# Designing a minibinder for a general stress protein

The target, general stress protein FMN-binding split barrel domain-containing protein (possibly one domain of it): MTEHNNTQHDNREKLWELIKDVRYTMISHLNDTHEIHSQPMTMLNSEQMNERQNLYFILRNTNDLVKAAETGRGQIGLSFAKPSDGIYVSISAHAQISTDRILIEQLWNPWAENWFEGKDDPTVRVLIAKAVSAEYWNVTDNKVTQLFKALKGGVTGEAGEPHAEHQKVNLQSNIW

The starting binder, 76 residues long: MTREEVLDPDTDDLSPATLFRKIHAAFRMAMRAIRRGGDDDEFDALTDALARAQDRLDELFDSGSEEFDRFFRRAA

Computed backbone of the complex, before any changes:
């Protein structure tokens, strides 16, 4: 259905606009000791990278997140903030690790040069964060807006309009 | 990190690790405040604290801070 596809495209384009200029993403995962570990990374997506559902990061093969993703603990949370705009974005994703050289070369840029000995550095890994759901809070609207949510067997995000107040209440707070 | 530490506007002597912890804590606290209908002053204070920490990290990166470089190289 054409309307359905256009709606998903608009929501993913909105997500890109909310996060594209945020330099630091806080990525959270469950470590081997059952604690939430959070670390900063820089998203490497660009206007030329057309997959708005996948978020790309580069990390070293010794980062615990690599082992976590490869051993069944690949559920991650990504946090982006634009405090000057009062915008806060939360993304739930599944982490996949890649050593695909074509992808590494596509993502390679001056930021990566600061942290690695070039794109041929054998310790380089790509974190592919496959977004499952995304929502944002806007202080101006004083409400939570869900951009999309994928469920087993289908996508439930409609038109980027999660109007139900119980959705706001049903969102898992990070009380843990 | 305590709420008082998160809201402290002084970032000049904070390490990169502490700045990122502050950003994450401020983010989580702001989300909680929105959800419970918190005081606008509280949300503004958390948003300001987050912005100051981000600005300080940008300043450290732009100035070529060795401490920032070591932290991020290790974290990468």
């Amino acid at each position: 259905m054409t309307e359905h596809n256009n709606t998903q495209h608009d929501n993913r384009e909105k997500l890109w606009e909310l996060i594209k200029d945020v330099r630091y993403t806080m990525i959270s995962h469950l470590n081997d000791t059952h604690e939430i570990h959070s670390q900063p990374m820089t998203m490497l997506n660009s206007e030329q990278m057309n997959e708005r559902q996948n978020l790309y990061f580069i990390l070293r093969n010794t980062n615990d997140l690599v082992k976590a993703a490869e051993t069944g603990r690949g559920q991650i949370g990504l946090s982006f903030a634009k405090p000057s705009d009062g915008i806060y974005v939360s993304i739930s994703a599944h982490a996949q690790i890649s050593t695909d050289r074509i992808l590494i070369e596509q993502l390679w840029n001056p930021w990566a040069e600061n942290w690695f000995e070039g794109k041929d550095d054998p310790t380089v890994r790509v974190l592919i964060a496959k977004a499952v759901s995304a929502e944002y809070w806007n202080v101006t609207d004083n409400k939570v807006t869900q951009l999309f949510k994928a469920l087993k067997g289908g996508v439930t995000g409609e038109a980027g309009e999660p109007h139900a107040e119980h959705q706001k209440v049903n969102l898992q707070s990070n009380i843990w | 990190m305590t709420r008082e530490e998160v809201l402290d506007p002084d970032t000049d002597d904070l390490s990169p690790a502490t700045l990122f912890r502050k950003i994450h804590a401020a983010f989580r606290m702001a989300m909680r405040a929105i959800r419970r209908g918190g005081d606008d002053d509280e949300f503004d204070a958390l948003t300001d604290a987050l912005a100051r920490a981000q600005d300080r990290l940008d300043e450290l990166f732009d100035s070529g801070s060795e401490e920032f470089d070591r932290f991020f190289r290790r974290a990468a």

The site combines a strand surface, including the target's Met26, Pro40, Ala81 and Tyr88, with helical residues Trp111 and Trp115 and nearby loops carrying Arg23 and Tyr24. The binder meets it with helices 2, 3 and 4 and a short tail. Every structure and binding change here is a computer's estimate for that variant's interface, and none is measured.

Each trial alters the current lead, initially the starting binder, and is compared with it.

## 1. What do R32W and F61R do together?

The binder's Arg32, in helix 2, grazes the target's Ile175, while Phe61, in helix 3, packs against the target's Trp111 and Trp115. Predicted affinity decreases sharply, and both substitutions are dropped. The variant cannot be placed reliably on the target, so its contacts are unknown. Arginine at 61 might be repelled by the target's nearby Arg23, but either change could be responsible.

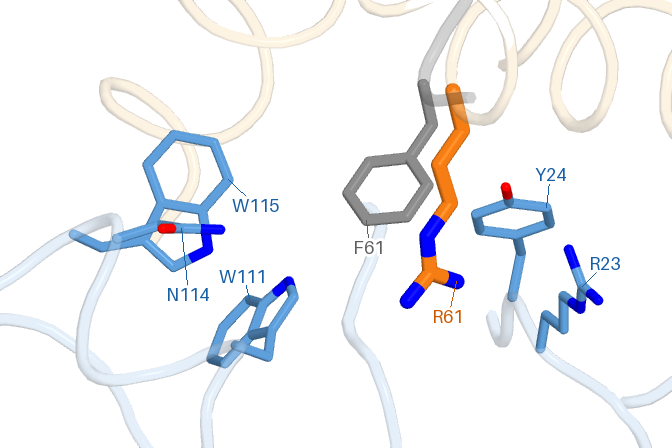
F61R near the target's Arg23, Trp111 and Trp115, with the old side chain gray, the new one orange and target residues blue. Only one of the repeated predictions is pictured each time, with dashes for its possible hydrogen bonds; the text follows the consensus of the predictions, so the two can differ.

## 2. How does F27I fare alongside F61D?

The binder's Phe27, in helix 2, lies across the target's Ser79, Phe80, Ala81, Tyr88 and Val89, and Phe61 rests on the two target tryptophans. The pair brings a large decrease in predicted affinity and is discarded.

The binder shifts, and its Ile27 reaches only Ala81. Asp61 forms a salt bridge with the target's Arg23 and a hydrogen bond to Tyr24, but packing is lost at the binder's Phe20, Leu50 and Phe68. Isoleucine may be too small to replace the ring, though its effect is not isolated.

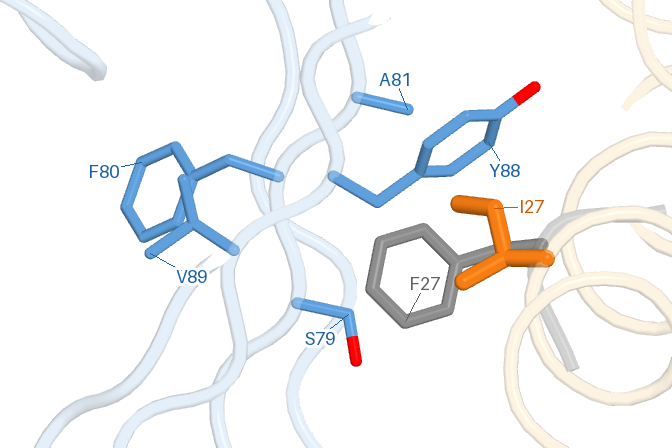
F27I beside the target's Ser79, Phe80, Ala81, Tyr88 and Val89.

## 3. What follows from R35M?

Arg35, in the binder's helix 2, has no persistent target contact. With methionine there, predicted affinity decreases, so arginine stays. Met35 only brushes the target's Val144. The contacts leave the decrease unexplained, although the lost positive charge may matter.

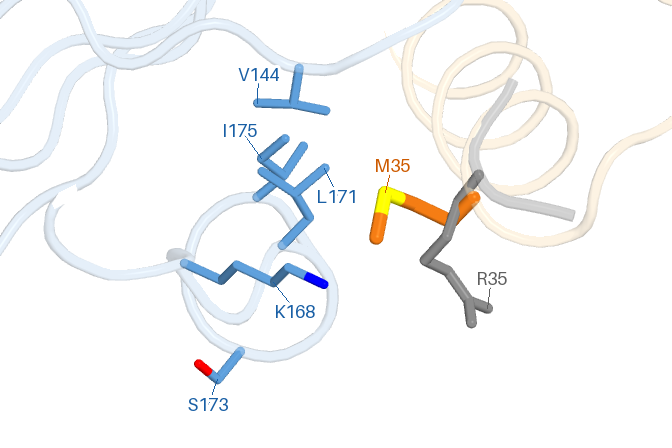
R35M with the target's Val144, Leu171 and Ile175.

## 4. What happens with A76L?

Ala76, the binder's last residue, makes a backbone-to-backbone hydrogen bond with the target's Arg60. Predicted affinity increases greatly, and this variant becomes the current lead.

Leu76 lightly touches the target's Met41, Ile58, Leu59, Arg60 and Asn63, and the binder's Asp62 gains a salt bridge to Arg23. Leucine probably reaches nonpolar surface that alanine cannot, though such light contacts only partly explain so large a gain.

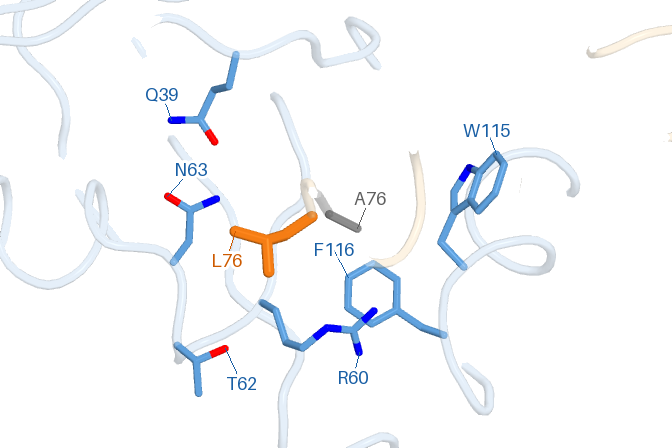
A76L near the target's Arg60, Asn63, Trp115 and Phe116.

## 5. What comes of pairing T47M with F72G?

In the binder's helix 3, Thr47 packs on the target's Pro83 and hydrogen-bonds to Tyr88. In helix 4, Phe72 sits among the target's Tyr24, Pro40, Met41, Trp111 and Trp115. A steep decrease in predicted affinity rules out the pair.

No trustworthy bound arrangement emerges. Glycine removes a well-surrounded ring and tends to destabilize helices, making it a plausible cause, but Met47 may contribute.

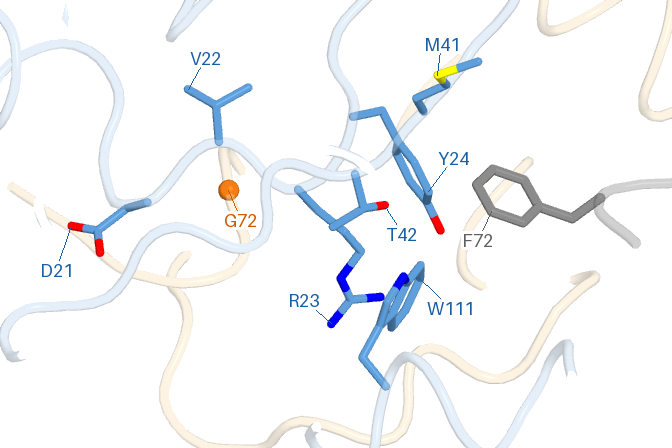
F72G, with the variant laid onto the earlier design's pose, near the target's Tyr24, Met41 and Trp111.

## 6. What does D40P do?

Asp40, early in the binder's helix 3, makes no lasting contact with the target. Predicted affinity is essentially unchanged, and the current lead stands. Pro40 also stays clear of the target, and proline is often tolerated in a helix's first turn, which may explain the result.

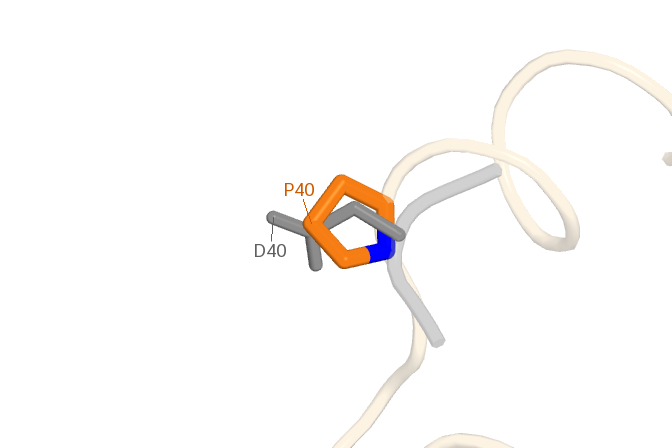
D40P, with no target residue close enough to draw.

## 7. How does R73Q affect the interface?

The binder's Arg73, in helix 4, hydrogen-bonds through its backbone to the target's Arg60 and also bonds to the backbone of Asn114. Glutamine leaves predicted affinity about level and is not adopted.

Gln73 hydrogen-bonds to Arg60 and the Trp115 backbone and packs on Trp115, while the binder's Phe72 loses contact with Met41. One set of polar contacts seems to stand in for another.

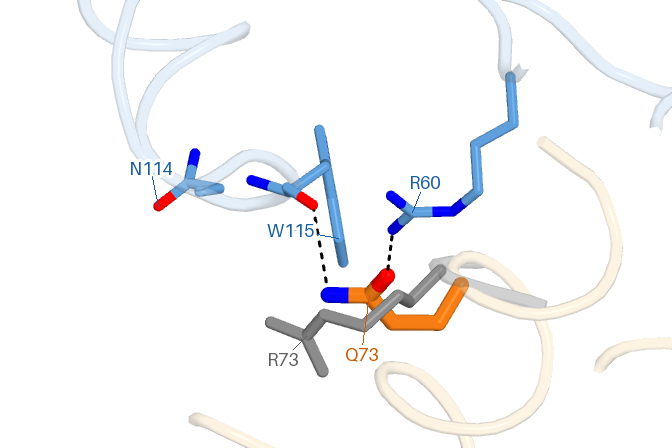
R73Q beside the target's Arg60, Asn114 and Trp115.

## 8. What is the effect of F72W with A75Q?

The binder's Phe72 occupies the pocket between the target's Tyr24, Pro40, Met41, Trp111 and Trp115. Ala75, also in helix 4, makes a backbone hydrogen bond to the target's Asn63. Predicted affinity increases, and both substitutions join Leu76 in the current lead.

Trp72 keeps the same partners, perhaps filling the pocket more fully. Gln75 retains the Asn63 bond, packs on the target's Pro40 and hydrogen-bonds to its backbone. The binder's Arg73 and Leu76 gain packing on Trp115 and Leu59, respectively, while His24 loses a bond to Ser28. Neither substitution can be credited alone.

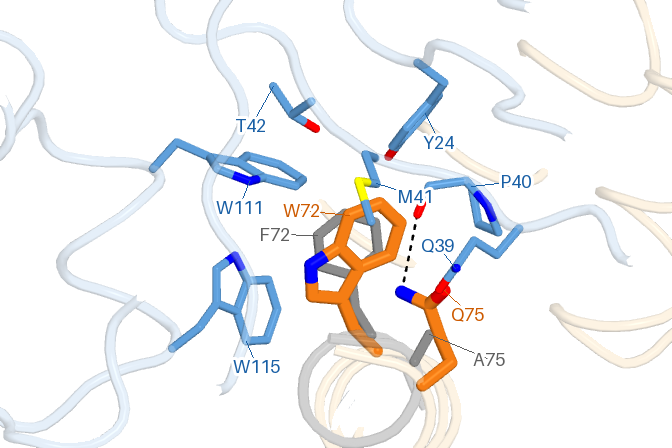
F72W and A75Q among the target's Tyr24, Pro40, Met41, Trp111 and Trp115.

## 9. What does T47A change?

The binder's Thr47 packs on the target's Pro83 and hydrogen-bonds to Tyr88. Predicted affinity holds steady with alanine, and the current lead keeps threonine. Ala47 only grazes those residues, suggesting that the hydrogen bond adds little. This also points toward F72G in trial 5, although methionine at 47 remains untested alone.

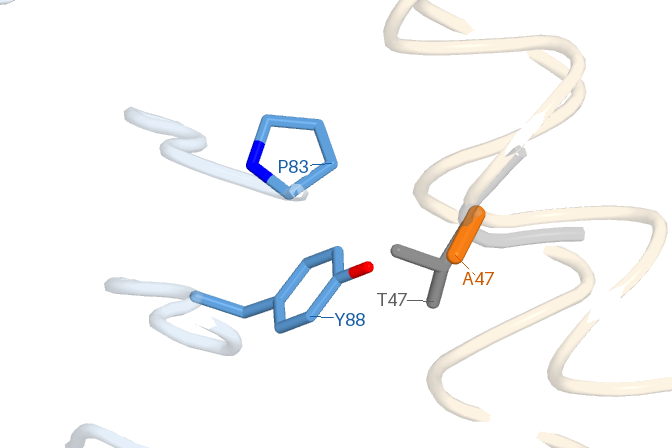
T47A next to the target's Pro83 and Tyr88.

## 10. How does the design respond to D69R?

Asp69, in the binder's helix 4, leans on the target's Trp115. Reversing its charge makes little difference to predicted affinity, so Asp69 remains. Arg69 keeps that packing and hydrogen-bonds to Asn114, while the binder's Arg73 loses its bond to the same target residue. The exchange may roughly cancel out.

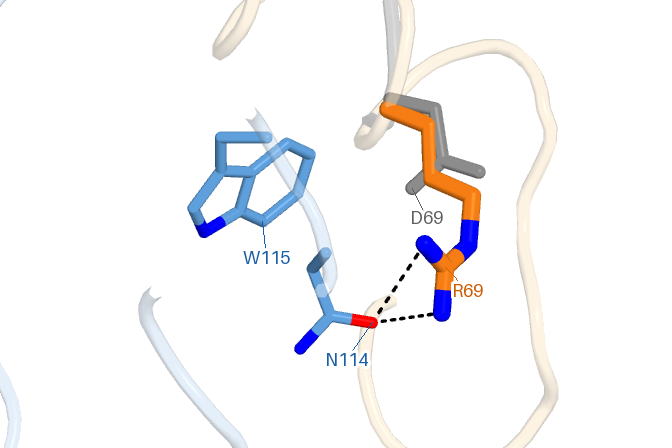
D69R beside the target's Asn114 and Trp115.

## 11. What happens with F61E?

The binder's Phe61 now packs on the target's Arg23, Trp111 and Trp115. Predicted affinity barely moves, and the substitution is not carried forward.

Glu61 packs against Arg23, forms a salt bridge with it, and hydrogen-bonds to the target's Tyr24 and Trp111. These polar contacts apparently compensate for the ring. Negative charge is therefore tolerated here, which casts suspicion on F27I in trial 2, though aspartate is shorter than glutamate.

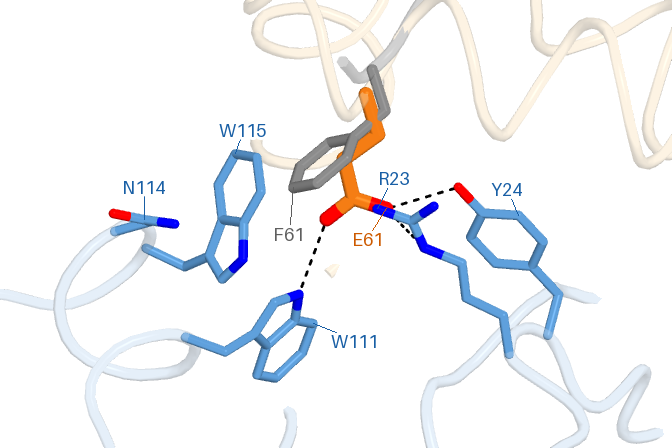
F61E with the target's Arg23, Tyr24, Trp111 and Trp115.

## 12. What does W72M do?

The binder's Trp72 contacts the target's Tyr24, Pro40, Met41, Trp111 and Trp115. Methionine decreases predicted affinity, and tryptophan is retained.

Met72 packs only on Trp115. The binder's Gln75 also loses its bond to Pro40, and Leu76 its packing on Leu59, despite some new contacts elsewhere. A broad ring probably both fills this pocket and positions the binder's tail.

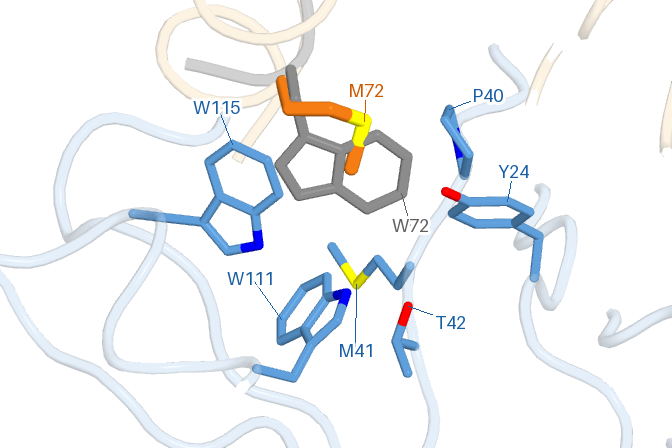
W72M among the target's Tyr24, Pro40, Met41, Trp111 and Trp115.

## 13. How do H24N and F71Y act together?

His24, in the binder's helix 2, packs on the target's Met26 and Ser38 and hydrogen-bonds to Ser38. Phe71, in helix 4, rests on the target's Pro40. No appreciable change in predicted affinity follows, and neither is kept.

Asn24 preserves the Met26 contact and the hydrogen bond, and Tyr71 still covers Pro40. Each seems to retain the main chemistry of its position.

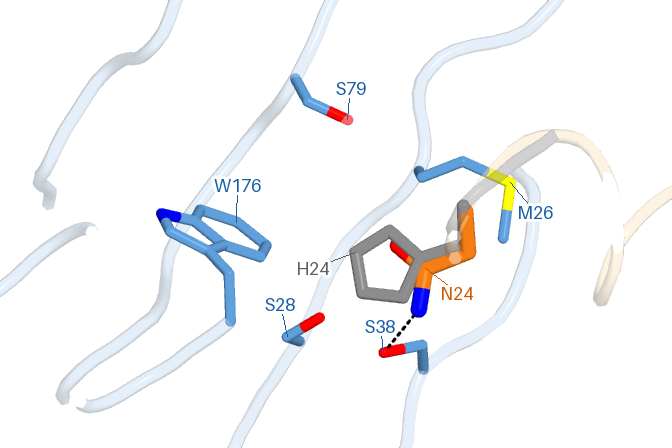
H24N near the target's Met26, Ser28 and Ser38.

## 14. What comes of I34L?

Ile34, in the binder's helix 2, packs against the target's Trp137. Predicted affinity stays much the same, as does the current lead. Leu34 touches both Trp137 and Tyr88, and the binder's Met31 reaches Glu135. Either branched hydrocarbon appears adequate, and extra contacts need not bring a gain.

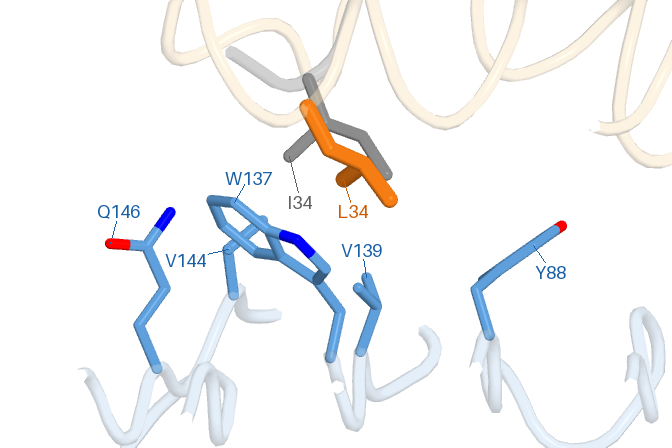
I34L beside the target's Tyr88 and Trp137.

## 15. How does F61I fare with L76Y?

The binder's Phe61 packs on the target's Arg23, Trp111 and Trp115. Leu76 now nestles against the target's Leu59, Arg60, Trp115 and Phe116, with backbone hydrogen bonds to Arg60 and Asn63. Predicted affinity decreases heavily, and the pair is set aside.

Ile61 contacts only the target's Tyr24. Tyr76 packs on Ile58, Trp115 and Phe116 but lacks both backbone bonds, and the binder's Phe68 and Asp69 lose their packing. Tyrosine may be too bulky, while isoleucine offers neither a ring nor glutamate's polar contacts. Their effects cannot be separated.

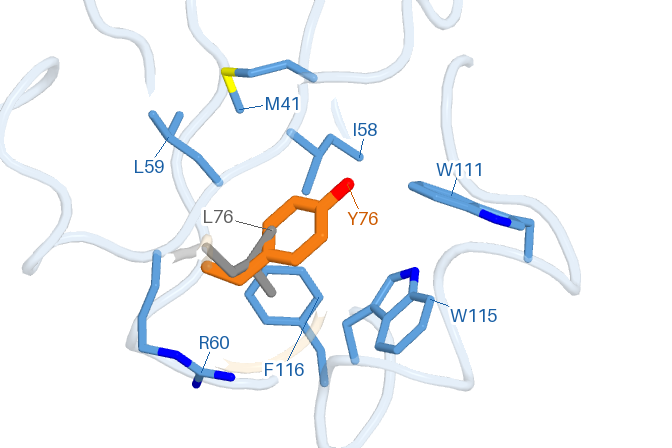
L76Y among the target's Ile58, Leu59, Arg60, Trp115 and Phe116.

## 16. What follows from F20I?

Phe20, in the binder's helix 2, spans the target's Tyr24, Met26 and Pro40. The substitution decreases predicted affinity, so phenylalanine stays.

Ile20 keeps Met26 and Pro40 but misses Tyr24, suggesting that the ring's reach matters. Despite some gains elsewhere, the binder's Arg35 also loses a salt bridge to the target's Glu135, a contact that may help explain trial 3.

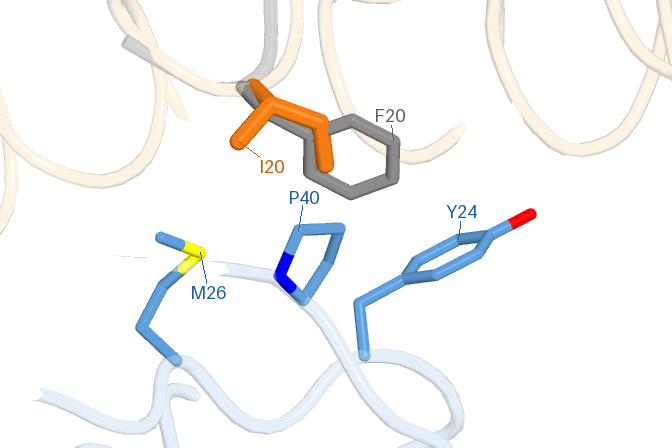
F20I against the target's Tyr24, Met26 and Pro40.

## What this target wants from a binder

The best design comes from trial 8 and carries F72W, A75Q and A76L. Its predicted affinity is far above the starting binder's, and its interface is modelled with confidence.

Its sequence: MTREEVLDPDTDDLSPATLFRKIHAAFRMAMRAIRRGGDDDEFDALTDALARAQDRLDELFDSGSEEFDRFWRRQL

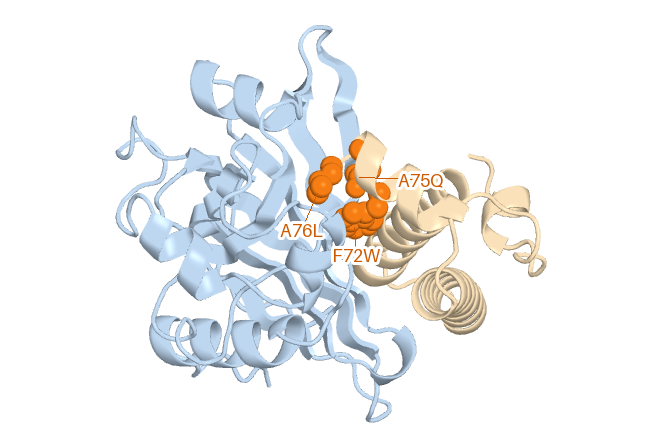
The whole final complex, with the target pale blue, the binder pale orange and side chains that differ from the start as orange spheres.

The predictions favor a large aromatic residue at binder position 72, between the target's Tyr24, Pro40 and two tryptophans, and leucine at 76, near Leu59 and Phe116. Glutamine at 75 adds a hydrogen bond to the target's backbone, though its separate value is unknown. They also favor phenylalanine at 20, arginine at 35 and, less certainly, phenylalanine at 27 over the strand surface.

Near the target's Arg23, binder position 61 accepts phenylalanine or glutamate, and Asp58 and Asp62 supply salt bridges. Binder positions 34, 40, 47, 69 and 73 each tolerate the substitution tried there alone, as do 24 and 71 together.

The predictions argue against replacing the rings at 20 and 72 with smaller nonaromatic side chains, and against methionine at 35. Glycine at 72, isoleucine at 27, tyrosine at 76 and arginine, aspartate or isoleucine at 61 also warrant caution, although each appears only in a paired change.